# Supplementary Note: Sequence Changes in a Two-Helix Interface on Ribosomal Protein uS17

## The target and its site

The target was the small ribosomal subunit protein uS17 from Phytoplasma australiense, a protein that binds ribosomal RNA within the small subunit. The sequence used may be a single domain of it.

Target sequence: MKRNSRKTFVGKVVSDKMQKTITVVVDIYKKDPLYGKRVRQSKKFHVHDEEQVAKIGNLVNFMETRPLSKTKKFRLLKVLSHGKESEVRHSGETK

The binder was a minibinder of 73 residues, and two of its helices faced the target.

Starting design: DEKLRRVKSILEIAKDILFDAEDILIELADNSSGKLRRFYEDLYDRVHDIYDNVFDASFKVNYILDILEEMAQ

Computed backbone of the complex, before any changes:
Amino acid sequence: MKRNSRKTFVGKVVSDKMQKTITVVVDIYKKDPLYGKRVRQSKKFHVHDEEQVAKIGNLVNFMETRPLSKTKKFRLLKVLSHGKESEVRHSGETK
Amino acid sequence: DEKLRRVKSILEIAKDILFDAEDILIELADNSSGKLRRFYEDLYDRVHDIYDNVFDASFKVNYILDILEEMAQ
Repeated sequence: MKRNSRKTFVGKVVSDKMQKTITVVVDIYKKDPLYGKRVRQSKKFHVHDEEQVAKIGNLVNFMETRPLSKTKKFRLLKVLSHGKESEVRHSGETK
Repeated sequence: DEKLRRVKSILEIAKDILFDAEDILIELADNSSGKLRRFYEDLYDRVHDIYDNVFDASFKVNYILDILEEMAQ
């Protein structure tokens, strides 16, 4: 009997102040089973960033992992983009 | 649904406070060793369970609010 796949998530880093731990916000959507409307809730995660490569504003991929300790249940997989406040491709400002 | 929206707001505040406590507990555990570190890690785990339960309750509140809004329209 084997352990199966762990969940992966994509979210935005909102804090990188702790040593080797970032805070990531993930928007979770569920449909209302009775009326089909979508309900959104934001959830924060403590994500282990051993190499300290993620920064506030980055879009990151992380996963649920076998707990290294009770405080380290998620680990960073990779930075997907360096999301910035002015993430405007082709910058509309130059028009 | 006015009172239920107040419950939703309270649950959001509770989530933030609990997550702030989790931040502190992680730092306490990381700066400790042996038995004391394990005490902090155990406490983190208990607070995190509470956080998860409040998050799930917030989803239920949101579902009910959606139903009430549909009935009012």

The site lay mostly on target strands, including Thr21, Thr23, Ile28, Lys30, Asp32, Lys37 and the run from Val39 to His46. Nearby loops added Lys17 and Met18, Pro33 to Tyr35, and Ser69 to Lys73. It was rich in lysine, with nonpolar ground around target Ile28, Val39 and Phe45. In the starting design, helix 1 placed Phe19 and Ile26 against the target, while helix 2 ran from Arg37, near target Lys72, to Glu70, paired with target Lys37.

Every structure here was computed, and so was every effect on binding, judged from how a structure prediction model scored the interface; nothing was measured. Each trial was compared with the parent, the best design so far.

## Both helices across the site

Trial 1 combined Arg37Asp, Tyr44Trp and Tyr63Arg in the starting design. Arg37 had sat near target Lys72, a like charge. Tyr44 had hydrogen-bonded to target His46 and rested on target Lys70 and Thr71, and Tyr63 had lain against target Asp32, Pro33 and Val39. Our calculations indicated that the three swaps together strongly disfavored complex formation with the target, so the parent was kept. Asp37 made no lasting contact, Trp44 lost the hydrogen bond but also met target Lys73, and Arg63 kept only target Val39. A charged side chain beside that valine was probably a poor match, though the trial could not isolate it.

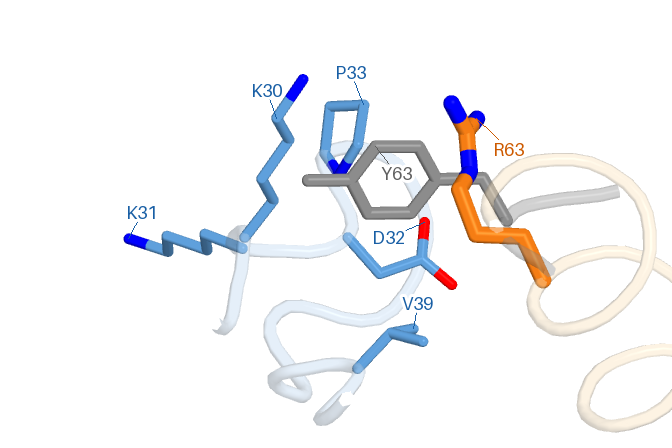
Tyr63Arg, with the old side chain in gray, the new one in orange, and target Lys30, Lys31, Asp32, Pro33 and Val39 in blue. Here and below, any dashes link polar atoms that lie close in one sampled model; a bond that most other predictions lack is treated as absent in the text.

Trial 2 combined Ile26Met, Tyr40Phe and His48Asp. Ile26 had touched target Met18, His46 and Thr71, Tyr40 had no stable target contact, and His48 had only grazed target Lys73. The triple variant showed better predicted binding and became the parent. Met26 kept its neighbors and added target Thr21, Phe40 still met nothing, and Asp48 formed a salt bridge with target Lys73. The new pairing of opposite charges may have helped, but the swaps were not separated.

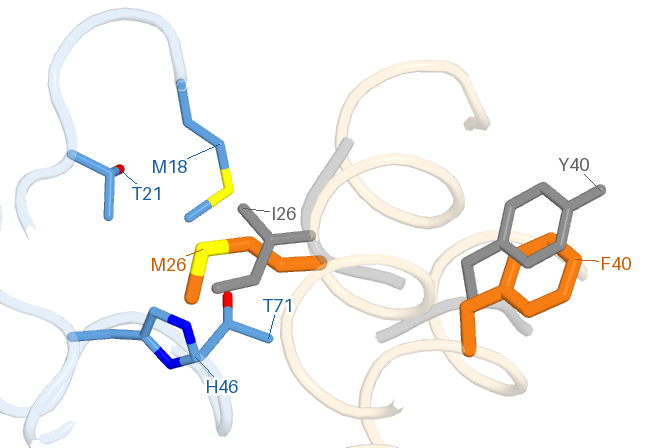
Ile26Met and Tyr40Phe, with target Met18, Thr21, His46 and Thr71.

Trial 3 combined Asp16Glu, Tyr51Val and Asp56Glu. Asp16 had come just within reach of target Lys44. Tyr51 had lain against target Lys43 and used its side chain to hydrogen-bond to the backbone of target Lys44, and Asp56 had formed a salt bridge with target Lys30. If these swaps went ahead, the parent was expected to remain the better binder of the target by a wide margin, and it was retained. The variant's predicted placement was too uncertain for new contacts to be read. One likely factor is that valine has no hydroxyl with which to replace the tyrosine's hydrogen bond.

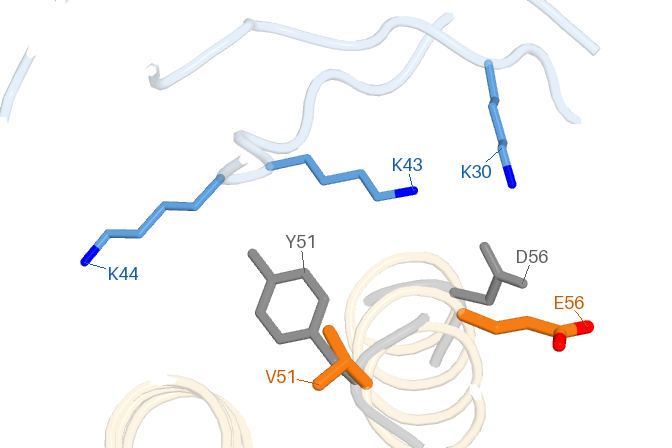
Tyr51Val and Asp56Glu, laid onto the earlier design's pose, with target Lys30, Lys43 and Lys44.

Trial 4 combined Glu12Gln, Asp23His and Phe59Ala. Glu12 had hydrogen-bonded to target Gln41, and Asp23 had paired with target Lys17 and hydrogen-bonded to target His46. Phe59 had covered target Ile28, Tyr29, Lys30, Val39, Arg40 and Gln41. The thing to know about this trio was that it was predicted to weaken the interaction with the target greatly; the parent stood. Gln12 found no steady partner, His23 rested on target Met18, and Ala59 reached only target Gln41. Alanine's small size probably left much of the surface under position 59 uncovered, although the other swaps may have contributed.

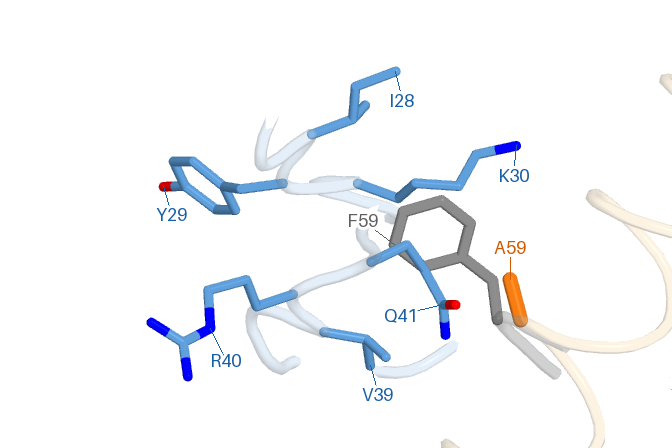
Phe59Ala, with target Ile28, Tyr29, Lys30, Val39, Arg40 and Gln41.

## Helix 2 beside target Ile28 and Val39

Trial 5 made the single swap Tyr63Ile. In the parent, Tyr63 had hydrogen-bonded to target Asp32 and lain against target Asp32, Tyr35 and Val39. Our calculations indicated that Tyr63Ile favored complex formation with the target, and the variant became the parent. Ile63 itself touched only target Val39. Elsewhere, Ser58 gained a hydrogen bond to target Gln41, while Asp56 lost its salt bridge with target Lys30. A nonpolar side chain suits a valine neighbor, but the contacts only partly explain the gain.

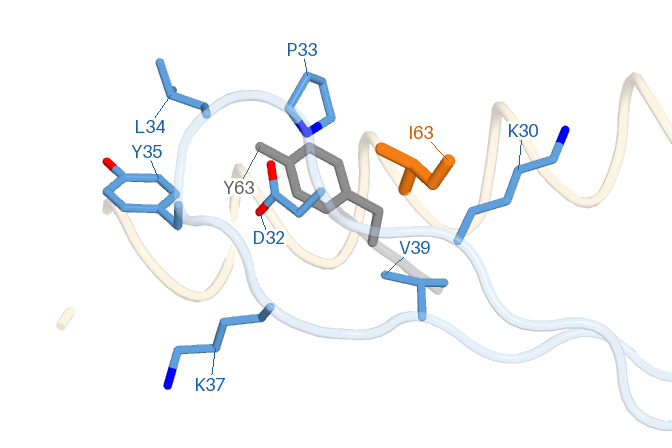
Tyr63Ile, with target Lys30, Asp32, Pro33, Leu34, Tyr35, Lys37 and Val39.

Trial 6 tested Phe55Met alone. Phe55 had lain across target Ile28, Gln41, Ser42 and Lys43. The Phe55Met variant showed poorer predicted binding, and the parent was unchanged. Met55 still met target Gln41 and Lys43, and its backbone hydrogen-bonded to target Gln41, but it lost target Ile28 and Ser42. The hydrogen bonds from Glu12 and Ser58 to target Gln41 also disappeared. Methionine lacks the broad aromatic face of phenylalanine, which may be why it covered less of this surface.

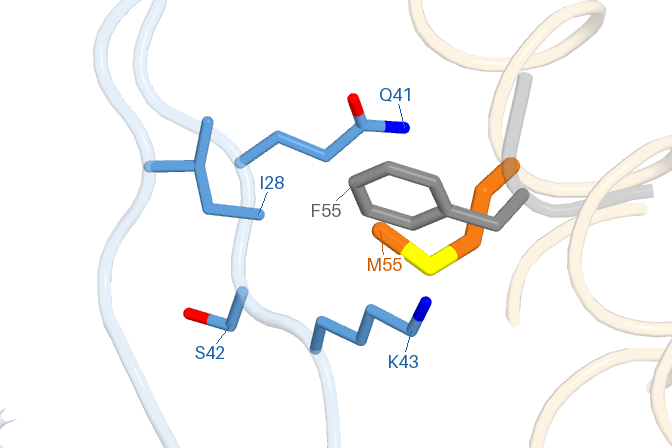
Phe55Met, with target Ile28, Gln41, Ser42 and Lys43.

Trial 7 returned to position 63 with Ile63Val. Ile63 had rested on target Val39. If Ile63Val went ahead, the parent was expected to be the better binder of the target, so isoleucine stayed. Val63 touched both target Asp32 and Val39, yet neighboring Phe59 lost its contacts with target Ile28 and Tyr29. Valine is slightly smaller and may have filled the space less well, though its own contacts do not show this.

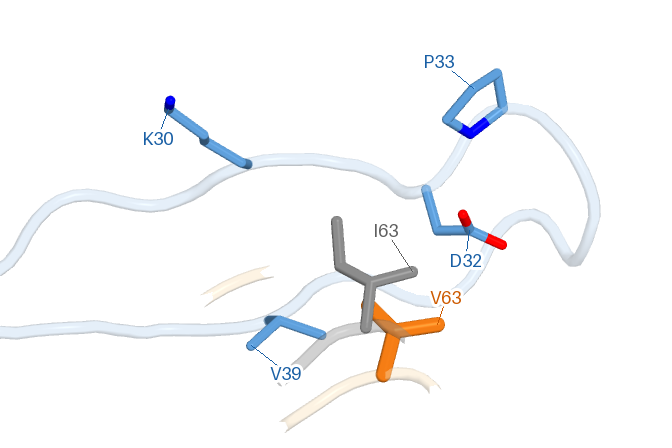
Ile63Val, with target Lys30, Asp32, Pro33 and Val39.

## The middle of helix 1, and helix 2 around position 59

Trial 8 combined Met26Arg, Tyr44Arg and Phe59Tyr. Met26 had touched target Met18, Thr21, His46 and Thr71. Tyr44 had hydrogen-bonded to target His46 and lain against it, Lys70 and Thr71, while Phe59 had held the broad patch from target Ile28 to Lys30 and Val39 to Gln41. The thing to know about this trio was that it was predicted to weaken the interaction with the target by a large amount, and the parent held. No dependable placement emerged, so no new contacts can be described. Two added positive charges probably suited this lysine-rich site badly.

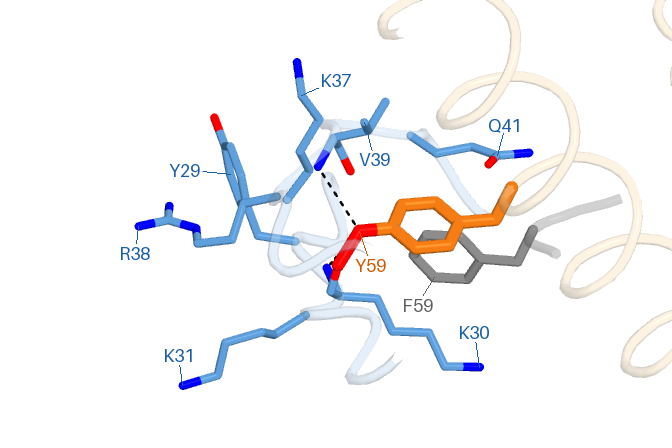
Phe59Tyr, with target Tyr29, Lys30, Lys31, Lys37, Arg38, Val39 and Gln41.

Trial 9 combined Asp45Lys, Ser58Val and Phe59Glu. Asp45 had rested on target Lys70 and formed a salt bridge with target Lys73, Ser58 had hydrogen-bonded to target Gln41, and Phe59 had covered its usual patch. Our calculations indicated that this combination strongly disfavored complex formation with the target, and the parent was kept. Lys45 made no steady contact, Val58 touched target Gln41 without a hydrogen bond, and Glu59 reached only target Lys30. Reversing the charge at position 45, opposite target Lys73, was a likely contributor.

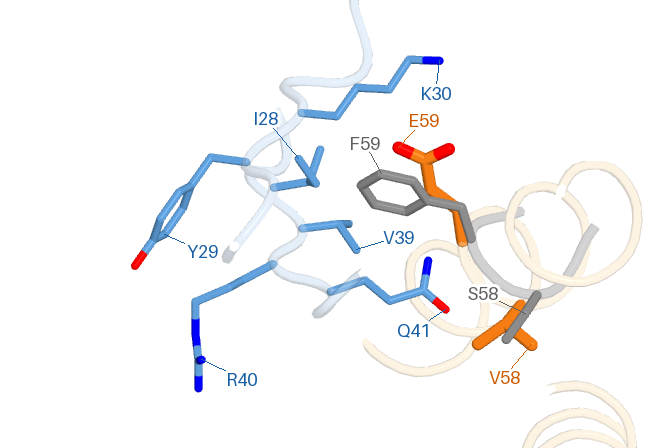
Phe59Glu and Ser58Val, with target Ile28, Tyr29, Lys30, Val39, Arg40 and Gln41.

Trial 10 tested Met26Asp alone. Met26 had lain against target Met18, Thr21, His46 and Thr71. The Met26Asp variant showed much poorer predicted binding, and methionine remained in the parent. Asp26 did find polar partners, with a hydrogen bond to target Thr71 and a salt bridge with target Lys72. Tyr44, however, lost its hydrogen bond to target His46. The new polar contacts apparently did not repay the loss of methionine's nonpolar surface.

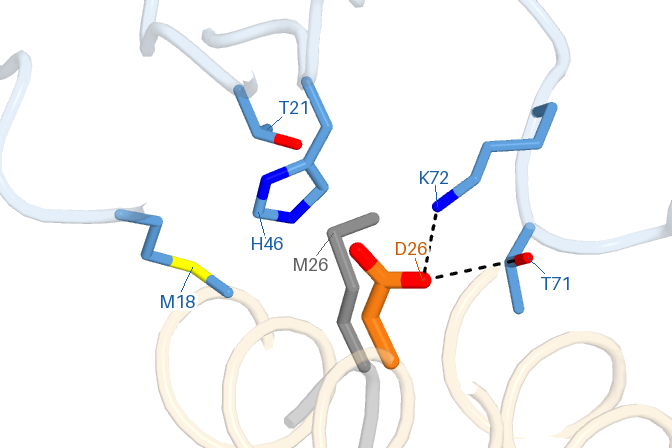
Met26Asp, with target Met18, Thr21, His46, Thr71 and Lys72.

Trial 11 combined Phe19Met, Glu22Arg and Asp42Glu. Phe19 had rested on target Thr23, Lys44, Phe45 and His46, Glu22 had made slight contact with target His46, and Asp42 had formed a salt bridge with target Lys70. If these swaps went ahead, the parent was expected to be much the better binder of the target, and it was retained. Met19 kept only target Lys44, Arg22 lay against target His46, and Glu42 preserved the salt bridge. The loss of an aromatic ring beside target Phe45 and His46 may have mattered most, but the trial does not prove it.

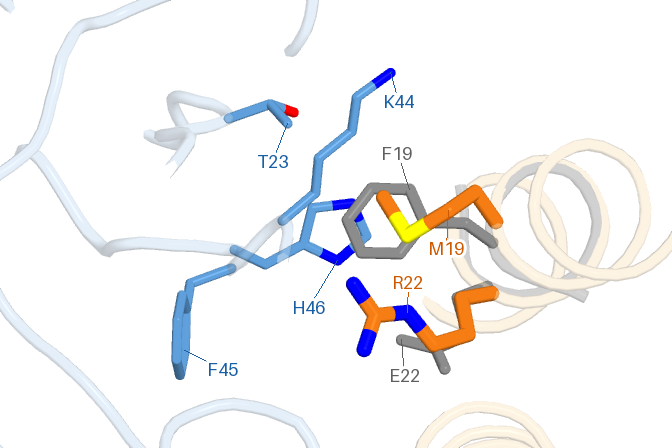
Phe19Met and Glu22Arg, with target Thr23, Lys44, Phe45 and His46.

Trial 12 combined Phe59Glu, Asp66Leu and Glu70Gln. Phe59 had covered the same broad patch. Asp66 had lain against target Val39, near the like charge of target Asp32, and Glu70 had touched target Tyr35 and Lys37 while forming a salt bridge with that lysine. The thing to know about this combination was that it was predicted to weaken the interaction with the target, so the parent stayed. Glu59 formed a salt bridge with target Lys30 and a backbone hydrogen bond to target Gln41. Leu66 moved onto target Lys37, and Gln70 kept its contacts but not its salt bridge. At position 59, one charge pairing probably did not make up for the lost nonpolar coverage.

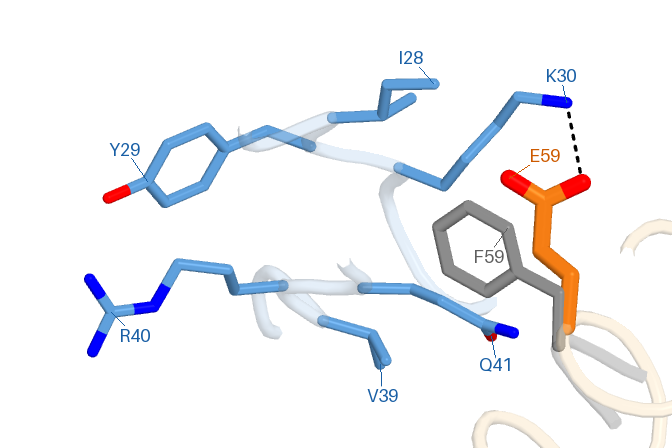
Phe59Glu, with target Ile28, Tyr29, Lys30, Val39, Arg40 and Gln41.

Trial 13 combined Asp30Gly, Asp52Glu and Phe59Tyr. Asp30 had only skimmed target Lys72, Asp52 had formed a salt bridge with target Lys43, and Phe59 had again spanned its patch. Our calculations indicated that the trio strongly disfavored complex formation with the target, and the parent was kept. Gly30 made no stable contact, and Glu52 kept the salt bridge. Tyr59 hydrogen-bonded to the backbone of target Lys30 but lost target Ile28, Tyr29 and Arg40. The added polar hydroxyl may have fitted this patch poorly, but the contacts do not fully explain so large a loss.

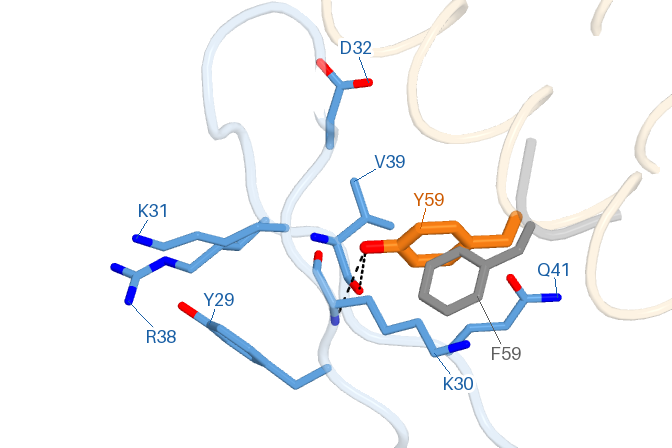
Phe59Tyr, with target Tyr29, Lys30, Lys31, Asp32, Arg38, Val39 and Gln41.

## Helix 2 from position 41 to position 71

Trial 14 combined Ser58Arg, Phe59Met and Met71Glu. Ser58 had hydrogen-bonded to target Gln41, Phe59 had covered its patch, and Met71 had touched target Tyr35. The triple variant showed better predicted binding and became the parent. Arg58 kept the hydrogen bond and lay against target Gln41 as well. Met59 held target Ile28, Lys30, Val39 and Gln41, with a backbone hydrogen bond to the last, and Glu71 added a hydrogen bond to target Tyr35. The longer, polar Arg58 may have strengthened the hold on target Gln41, but the gain cannot be divided among the swaps.

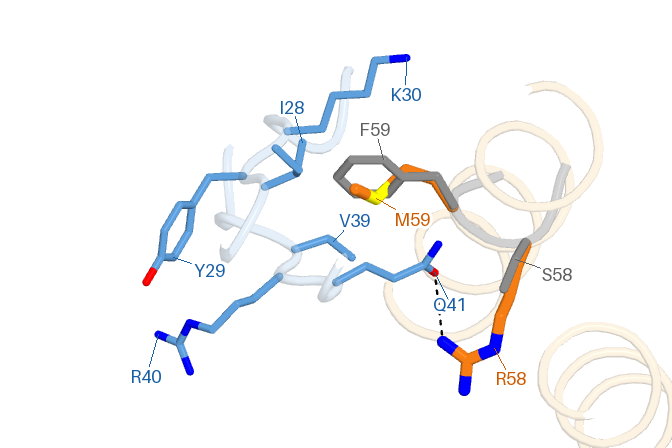
Phe59Met and Ser58Arg, with target Ile28, Tyr29, Lys30, Val39, Arg40 and Gln41.

Trial 15 tested Asp42Asn alone. Asp42 had rested on target Lys70 and formed a salt bridge with it. If Asp42Asn went ahead, the parent was expected to be about matched as a binder of the target; with no gain, aspartate was kept. Asn42 had only marginal contact with target Lys70. Asparagine carries no charge, so this particular salt bridge seems to have contributed little.

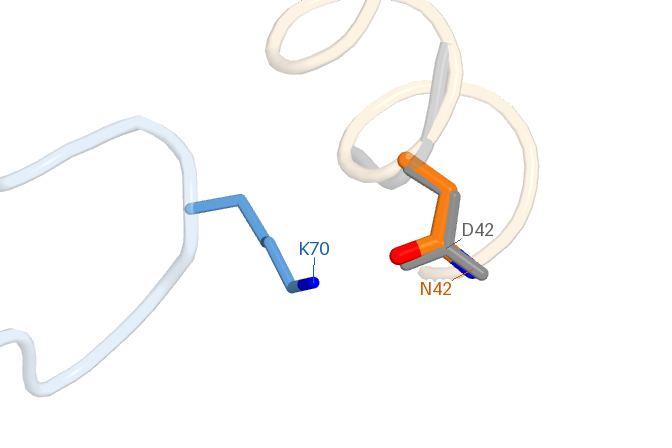
Asp42Asn, with target Lys70.

Trial 16 tested Asn62Ile alone. Asn62 had lain against target Val39 and hydrogen-bonded to target Gln41. The thing to know about Asn62Ile was that it was predicted to leave the interaction with the target about as it was, and the parent was not replaced. Ile62 touched both target residues without the hydrogen bond, while Lys15 gained one to target Gln41. Better nonpolar contact may have offset the lost polar one.

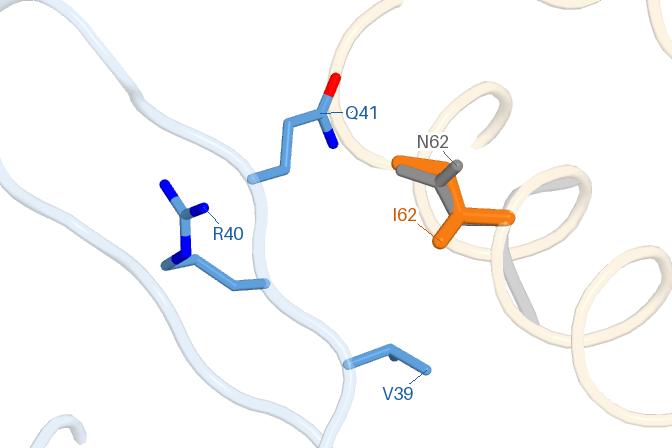
Asn62Ile, with target Val39, Arg40 and Gln41.

Trial 17 combined Glu22Gly, Glu41Asp and Asp66Phe. Glu22 had made slight contact with target His46, and Glu41 had rested on target Thr71. Asp66 had formed a salt bridge with target Lys37 and touched target Val39, despite the like charge of target Asp32 nearby. Our calculations indicated that the trio disfavored complex formation with the target, and the parent remained. Gly22 still grazed target His46, Asp41 met target Lys70 and Thr71, and Phe66 lay against target Asp32, Tyr35 and Lys37. Phenylalanine cannot replace the charge pairing with target Lys37, a plausible part of the loss.

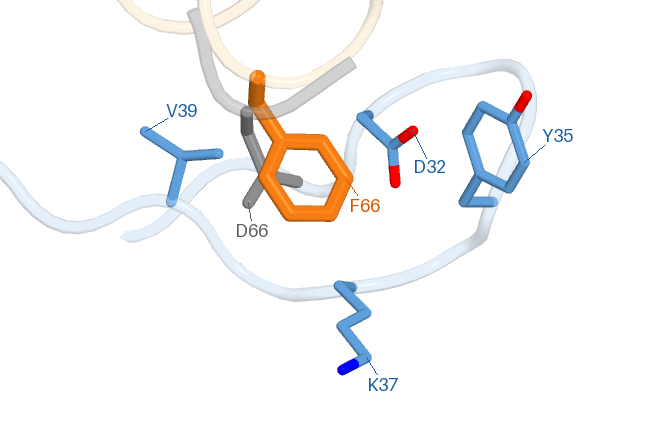
Asp66Phe, with target Asp32, Tyr35, Lys37 and Val39.

Trial 18 combined Glu41Tyr, Asp45Asn and Glu70Ala. Glu41 had touched target Thr71, Asp45 had rested on target Lys70 and paired with target Lys73, and Glu70 had touched target Tyr35 and paired with target Lys37. The triple variant showed poorer predicted binding, and the parent was kept. Tyr41 still met target Thr71, Asn45 made only slight contact with target Lys73, and Ala70 kept target Tyr35. Removing negative charges that had faced lysines probably contributed.

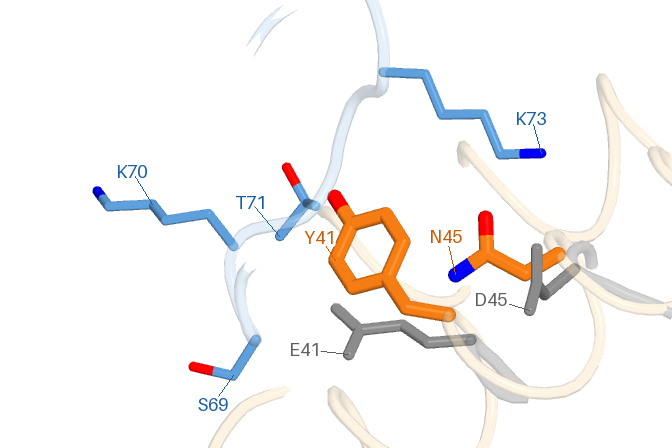
Glu41Tyr and Asp45Asn, with target Ser69, Lys70, Thr71 and Lys73.

The best design overall was therefore the one from trial 14. It was predicted to bind far better than the starting design, with a confidently modelled interface.

Final design: DEKLRRVKSILEIAKDILFDAEDILMELADNSSGKLRRFFEDLYDRVDDIYDNVFDARMKVNIILDILEEEAQ

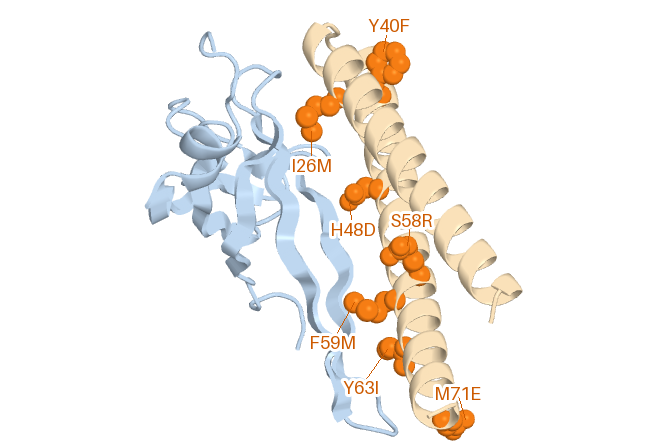
The whole final complex, with the target in pale blue, the binder in pale orange, and the side chains that differ from the start as orange spheres.

## What this target wants from a binder

The predictions favored a nonpolar core flanked by acidic side chains. The clearest evidence came from single swaps. Position 63, beside target Val39, favored isoleucine over both tyrosine and valine. Position 55 favored phenylalanine over methionine, and position 26 favored methionine over aspartate, even though the aspartate gained a salt bridge.

Other core lessons are less certain because the swaps came in groups. Position 59 appeared to want a large nonpolar side chain: phenylalanine served well and methionine was part of a gain, while alanine, tyrosine and glutamate appeared only in losing combinations. Phe19, Tyr44 and Tyr51 also look worth keeping, since every combination that replaced one of them was predicted to lose.

Around this core, the target's lysines favored negative charge. Asp48 arrived with a gain, and replacements at Asp45, Asp66 and Glu70 came only with losses. Not every charge mattered equally, since Asp42 could become asparagine with little predicted change. Position 62 accepted asparagine or isoleucine about equally well. Arg58 and Glu71, near target Gln41 and Tyr35, came with a shared gain.

The predictions advise against trimming the nonpolar core, placing charge at position 26, or setting positive side chains opposite the target's lysines. They also suggest that a new salt bridge or hydrogen bond is a poor trade for lost nonpolar coverage.